Self-test: how substitutions change a designed binder for a phage baseplate protein

Near the start of the target chain, a phenylalanine offers its aromatic ring to whatever docks there. It belongs to a BppU family phage baseplate upper protein from Bacillales, possibly one domain of it, and the binder is an 80-residue minibinder. Everything below, structures and effects alike, is computed by a prediction model, not measured, and real binding may differ.

Target sequence: MTFKIKQNDTKIALKAVLENESGAIDLTGATVRFLMSNYSRSENIIDGLGDIKDAVNGEVWYVFSYDETDQAGIFKAEFEATFSDGRIETFPTEDYLTIEIIQDLG
Starting binder sequence: DEEEEEEEEAESFGGKFSSREEFRRIRRELRRRRRRGLTRRDIRRLFRENRAEGFDFIILAYLSPSGEWIFLFLELDRNV

Computed backbone of the complex, before any changes:
Amino acid sequence: MTFKIKQNDTKIALKAVLENESGAIDLTGATVRFLMSNYSRSENIIDGLGDIKDAVNGEVWYVFSYDETDQAGIFKAEFEATFSDGRIETFPTEDYLTIEIIQDLG
Amino acid sequence: DEEEEEEEEAESFGGKFSSREEFRRIRRELRRRRRRGLTRRDIRRLFRENRAEGFDFIILAYLSPSGEWIFLFLELDRNV
């Protein structure tokens, strides 16, 4: 599953709502990281703090910085939540989001 | 009268949606159905691929290691 971003685009956010069978995953007191790496996953090009917009309803955003869309390519991404009790959960758990940054003409 | 087929063991499923309206409709349907239990077949039927341009709306659904469904409702916003 791939999101596509044009190289050097600005004002881009990935908005996520996290739920399970019981309902929203409560992010109260949690921190959320957004991790993005190249295909090999040898190094992260993004390891940033997500913006928890509605903790009780599991809503978190990642707003891309200007210089985080400047390299074209295919990248793997995930959100990692660290809950107030210290439990860590990765979304998705065994797969990842794919983000394609499409080369700009010029 | 549904035939019981051999199910492929898929760990995650994805739906792509061309509009916010369709994304919200499927999200509501998933929220409604999860109270009754979801099967891999239910998810597959809901996520039947439609051809669409500009896939800014994605729903991922997968079974956690504990056997509980996890849903990610994802939107790429291009004008924040």

That phenylalanine is the target's Phe3. In the starting model it meets the binder's Ile58, Leu74 and Leu76. The binder's third strand, from Trp69 to Asp77, pairs through its backbone with the target strand running from Ala13 to Glu21. Binder Arg31 and Arg34 form salt bridges with target Glu19. This starting design is the first baseline; each mutant is compared with the current baseline and replaces it only if predicted binding improves.

Q: The first mutant carries Glu11Gln in a binder loop, with Leu72Ile and Leu76Lys on the third strand. What is the predicted effect?

A: Predicted binding is unchanged, and the baseline stays. Glu11 sits near target Glu94, a like charge, and Gln11 removes that clash but hardly meets Glu94. Ile72 keeps Phe91 and Pro92 and adds Leu18. Lys76 loses Ile5 and Leu14 but keeps Phe3 and Ile12 and hydrogen-bonds to the backbone of Lys4. Perhaps lysine's long hydrocarbon chain makes up for some of the lost leucine.

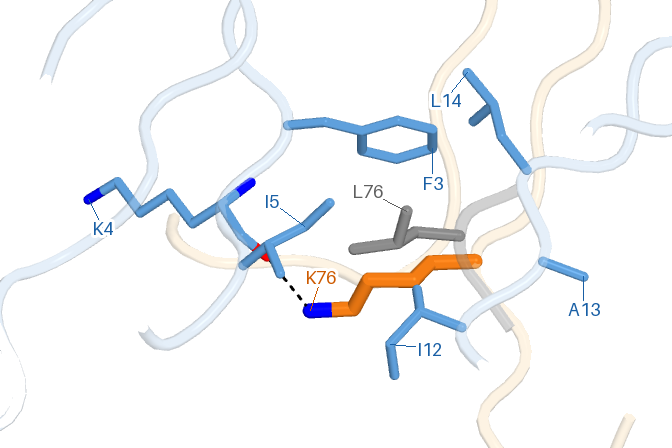
Leu76Lys beside target residues Phe3, Lys4, Ile5, Ile12, Ala13 and Leu14, with the old side chain gray, the new one orange and the target blue. Dashes in these pictures mark polar contacts in a single prediction; the text goes by what most predictions agree on, which may be fewer bonds.

Q: The next mutant combines Phe55Leu in a loop with Glu75Asp and Leu76Glu on the third strand. Does computed binding move?

A: It goes down, and the baseline is kept. Leu76 touches Phe3, Ile5, Ile12 and Leu14; Glu76 keeps only Phe3. Asp75 preserves the backbone pairing with Lys15, while Leu55 loses Phe55's slight contact with Thr2 and Phe3. A charged group probably suits the greasy surroundings of position 76 poorly, though the three substitutions are not separated.

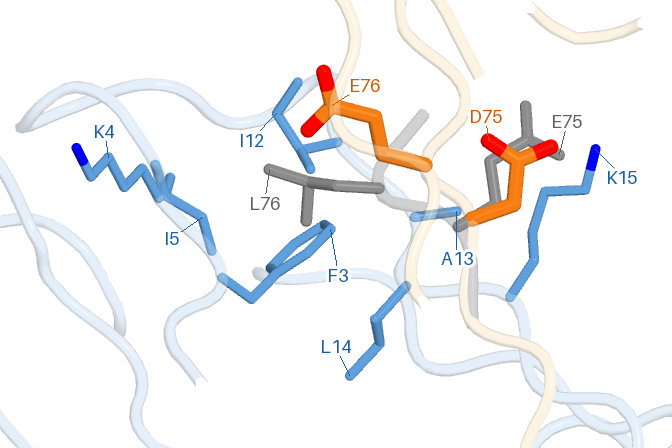
Leu76Glu and Glu75Asp near target residues Phe3, Lys4, Ile5, Ile12, Ala13, Leu14 and Lys15.

Q: Now Trp69Tyr and Leu76Ser are made together, both on the third strand. What should happen?

A: Predicted binding is reduced, so the baseline remains. Tyr69 keeps all of Trp69's contacts with target Glu21, including the backbone pairing. Ser76, like Glu76 before it, retains only Phe3. The small, polar serine likely fills the hydrophobic site poorly, but a contribution from losing tryptophan cannot be excluded.

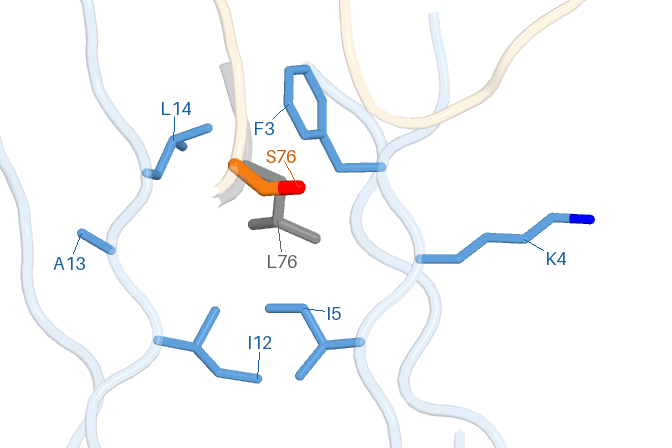
Leu76Ser near target residues Phe3, Lys4, Ile5, Ile12, Ala13 and Leu14.

Q: Phe57Tyr on the second strand joins Glu68Arg and Leu72Val on the third. Up, down or level?

A: Level: predicted binding is unchanged and nothing is carried forward. Tyr57 stays at the edge of Phe3, as Phe57 did. Arg68 gives up Glu68's contacts with Asn20 and Glu21 for a hydrogen bond to Ser22. Val72 loses Pro92, keeps Phe91 and gains Leu18, so a smaller hydrophobic residue seems to be accommodated there.

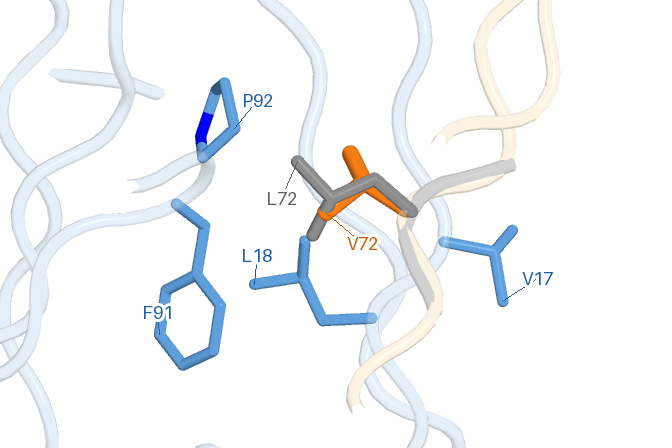
Leu72Val near target residues Val17, Leu18, Phe91 and Pro92.

Q: Leu60Met, on the second strand, is paired with Leu72Ile on the third. What does the model expect?

A: No change in predicted binding, and the baseline holds. Leu60 rests on target Met1; Met60 instead touches Pro92 and Leu97. Ile72 again keeps Phe91 and Pro92 and adds Leu18. Both substitutions exchange one hydrophobic side chain for another, which may be why the effect is neutral.

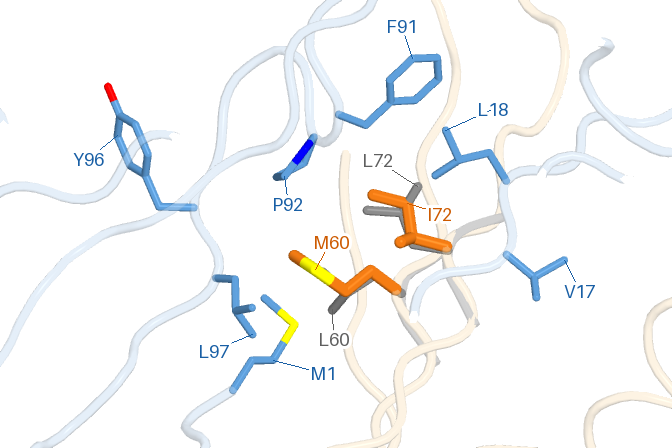
Leu72Ile and Leu60Met near target residues Met1, Val17, Leu18, Phe91, Pro92, Tyr96 and Leu97.

Q: Phe55Leu returns, this time with Phe73Tyr on the third strand and Arg78Tyr in the loop after it. Is the effect positive or negative?

A: Neither; computed binding stays put, as does the baseline. Leu55 now touches Lys4. Tyr73 keeps Phe73's backbone pairing with Val17 and its contact with Glu19. Tyr78 matches Arg78, hydrogen-bonding to the backbone of Lys4 and touching Ile12, so a positive charge may not be essential there.

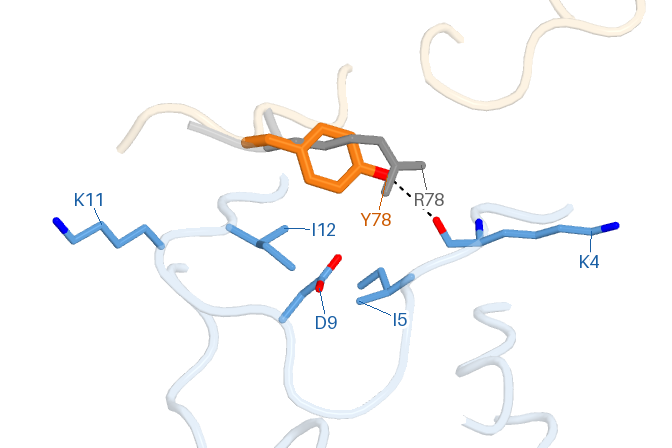
Arg78Tyr near target residues Lys4, Ile5, Asp9, Lys11 and Ile12.

Q: Phe73Tyr is tried again, now with Arg78Lys. What is predicted?

A: Predicted binding is again unchanged, and the baseline is retained. Tyr73 repeats Phe73's contacts with Val17 and Glu19, and Lys78 reproduces Arg78's hydrogen bond to the Lys4 backbone and its contact with Ile12. Equivalent contacts plausibly give an equivalent result.

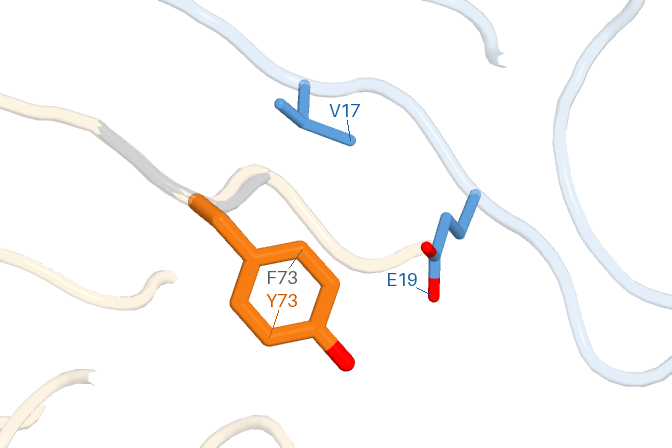
Phe73Tyr near target residues Val17 and Glu19.

Q: Two neighbors on the third strand are trimmed, Ile70Val and Phe71Ile. Does the interface suffer?

A: Not by this prediction: binding is unchanged, and the baseline stands. Val70 loses Asn20 but keeps Phe91. Ile71 loses Phe71's side-chain contacts with Glu19 and Asn20, yet the backbone pairing with Glu19 survives. That retained pairing may cushion the smaller side chains.

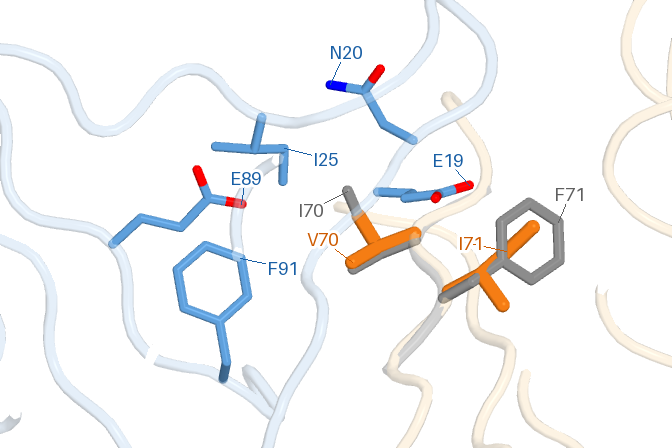
Ile70Val and Phe71Ile near target residues Glu19, Asn20, Ile25, Glu89 and Phe91.

Q: On the second strand, Ile58Met is combined with Tyr62Ser. Which way does the prediction go?

A: The predicted effect is positive, and this mutant becomes the new baseline. Met58 keeps Met1 and Phe3 and adds Thr2 and Leu97; methionine's longer, flexible chain may help it reach them. Ser62 gives up Tyr62's contact with Pro92 and its hydrogen bonds to Thr93, leaving only a light touch on Thr93 and Glu94. Which substitution earns the gain is not resolved.

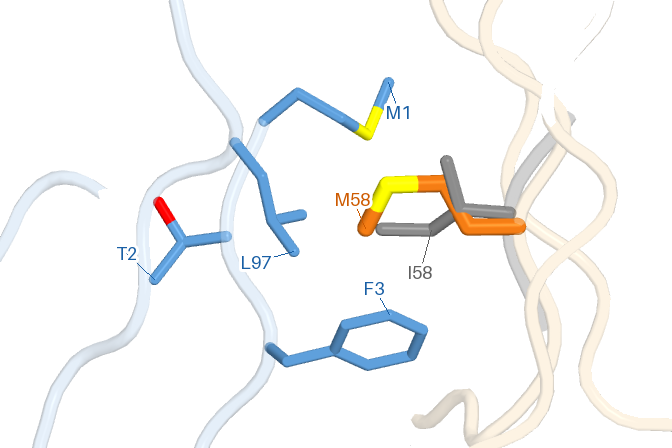
Ile58Met near target residues Met1, Thr2, Phe3 and Leu97.

Q: From the baseline with Met58 and Ser62, Leu60Met is made alongside Arg78Phe. What follows?

A: Predicted binding is reduced, and the baseline is kept. Met60 holds Pro92 and adds Leu97. Phe78 still touches Ile12 but loses the hydrogen bond to the Lys4 backbone, which its side chain has no polar group to make. Tyrosine and lysine kept that bond, so its loss is a reasonable suspect.

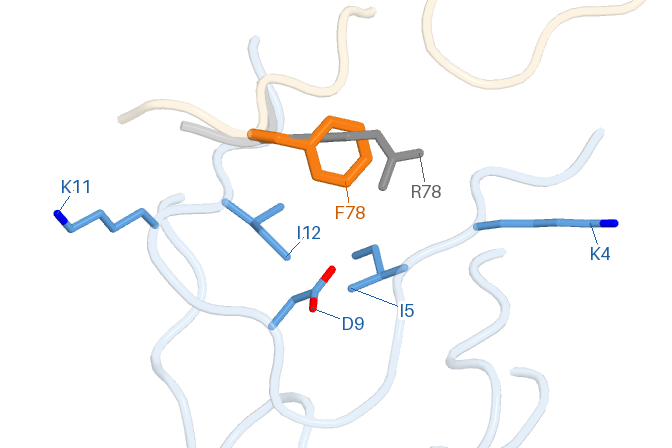
Arg78Phe near target residues Lys4, Ile5, Asp9, Lys11 and Ile12.

Q: Arg78Phe appears again, now with Trp69His on the third strand. How does this mutant fare?

A: Computed binding goes down by a large margin, so the baseline does not move. Phe78 again lacks the bond to the Lys4 backbone. His69 keeps the backbone pairing with Glu21 and even gains a side-chain hydrogen bond to it. The contacts do not explain so large a fall.

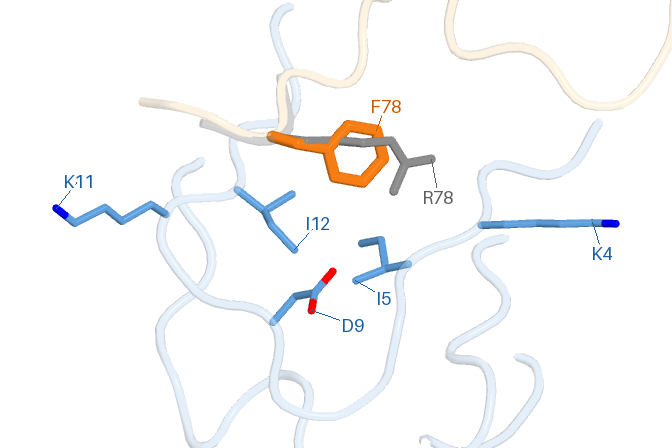
Arg78Phe, in the mutant with Trp69His, near target residues Lys4, Ile5, Asp9, Lys11 and Ile12.

Q: Arg31Asp, on the binder's second helix, is combined with Phe71His and Phe73Tyr on the third strand. What is the forecast?

A: Strongly negative: predicted binding is greatly reduced, and the baseline stays. The model cannot place these three residues reliably against the target, so their new contacts are unknown. Arg31 formed a salt bridge with Glu19 in the starting model; Asp31 brings a like charge instead, which may contribute. Phe73Tyr was neutral in two earlier mutants.

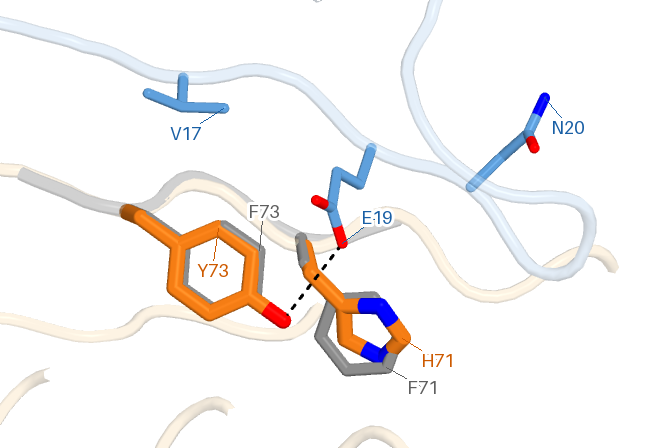
Phe73Tyr and Phe71His near target residues Val17, Glu19 and Asn20.

Q: Three substitutions come together: Glu11Arg in the loop, Arg33Leu on the second helix and Ile70Thr on the third strand. What does the model say?

A: Predicted binding is greatly improved, and the mutant becomes the new baseline. Arg11 forms a salt bridge with Glu94, where Glu11 had set like charges together. Thr70 keeps Phe91 and Thr93 and adds a hydrogen bond to Thr93. Position 33 has no steady target contact before or after. Elsewhere, Arg27 gains a salt bridge with Glu19. Opposite charges at position 11 offer a plausible reason, but the three substitutions are never tested apart.

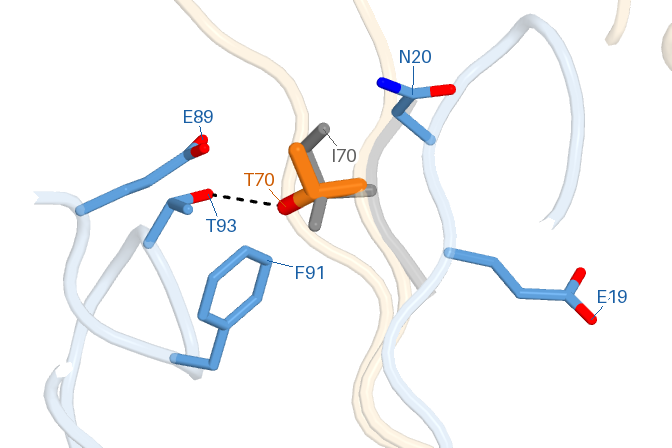
Ile70Thr near target residues Glu19, Asn20, Glu89, Phe91 and Thr93.

Q: With Arg11, Leu33 and Thr70 now in the baseline, Ser12Gln on the first strand is added with Leu60Ile on the second. Better or worse?

A: Worse: predicted binding is reduced, and the substitutions are dropped. Gln12 gains a hydrogen bond to the backbone of Glu94, but Arg11 loses its salt bridge with that residue and Ser62 loses its hydrogen bond there. Ile60 keeps Pro92 and Leu97 but not Met1. The lost charge pairing may outweigh the new bond.

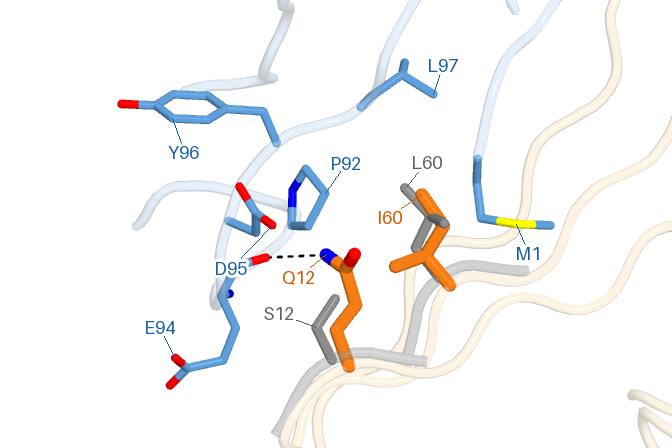
Leu60Ile and Ser12Gln near target residues Met1, Pro92, Glu94, Asp95, Tyr96 and Leu97.

Q: Phe57Pro on the second strand is made with Phe71Arg on the third. What becomes of binding?

A: Its predicted value drops sharply, and the baseline is untouched. Neither new residue can be placed dependably. Phe57 only grazed Phe3, whereas Phe71 touched Glu19 and paired with it through the backbone. Proline fits poorly within strands, so the binder's own fold may be disturbed, though Arg71 could also be to blame.

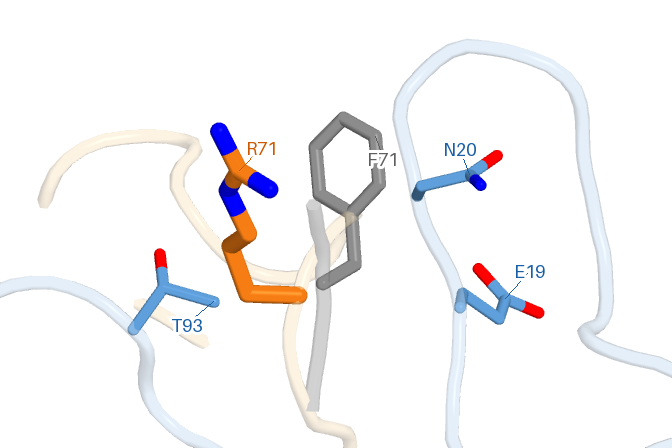
Phe71Arg near target residues Glu19, Asn20 and Thr93.

Q: Finally, Gly14Val on the first strand is paired with Glu68Arg on the third. Is there any shift?

A: None: predicted binding is unchanged, and the baseline is kept. Val14 loses Gly14's faint contact with Met1, and Met58 lets go of Met1 too. Arg68 lies at the margin of Glu21, just as Glu68 did. Position 68 is perhaps too peripheral for its charge to matter much.

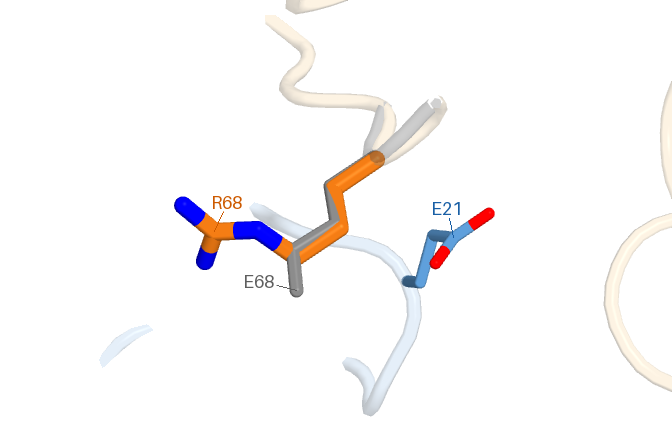
Glu68Arg near target residue Glu21.

The best design is therefore the one carrying Glu11Arg, Arg33Leu, Ile58Met, Tyr62Ser and Ile70Thr, with predicted binding far better than the start.

Final binder sequence: DEEEEEEEEARSFGGKFSSREEFRRIRRELRRLRRRGLTRRDIRRLFRENRAEGFDFMILASLSPSGEWTFLFLELDRNV

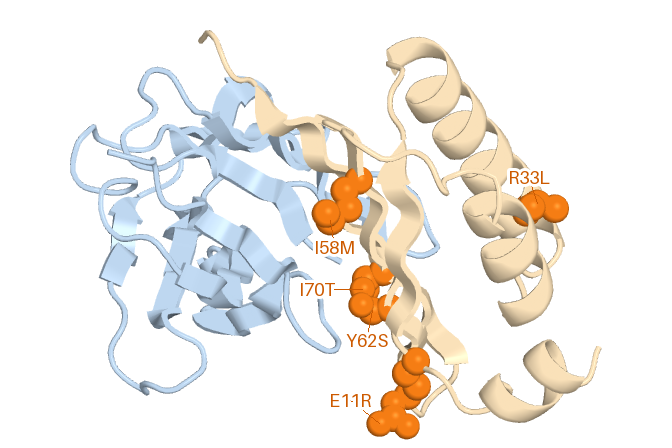
The whole final complex, with the target pale blue, the binder pale orange and the side chains that differ from the start as orange spheres.

What does this target want from a binder? The predictions favor a third strand that pairs with the target from Ala13 to Glu21. Around Phe3, they favor hydrophobic side chains: leucine at 74 and 76, and methionine at 58. Glutamate and serine at 76 accompany losses, while lysine is tolerated in one combination. Position 72 accepts leucine, isoleucine or valine against Phe91. At 71, phenylalanine or isoleucine is safer than histidine or arginine, though both of those came with other disruptive candidates; position 73 takes phenylalanine or tyrosine. Tryptophan at 69 is worth keeping, since both replacements came with losses, never alone. Position 78 seems to need a side chain that can hydrogen-bond to the Lys4 backbone, as arginine, lysine and tyrosine can and phenylalanine cannot. Near the acidic Glu19 and Glu94, arginines at 27, 34 and 11 are favored, and Asp31 is best avoided. Serine at 62 and threonine at 70 belong to the improved combinations, but their separate shares remain unknown.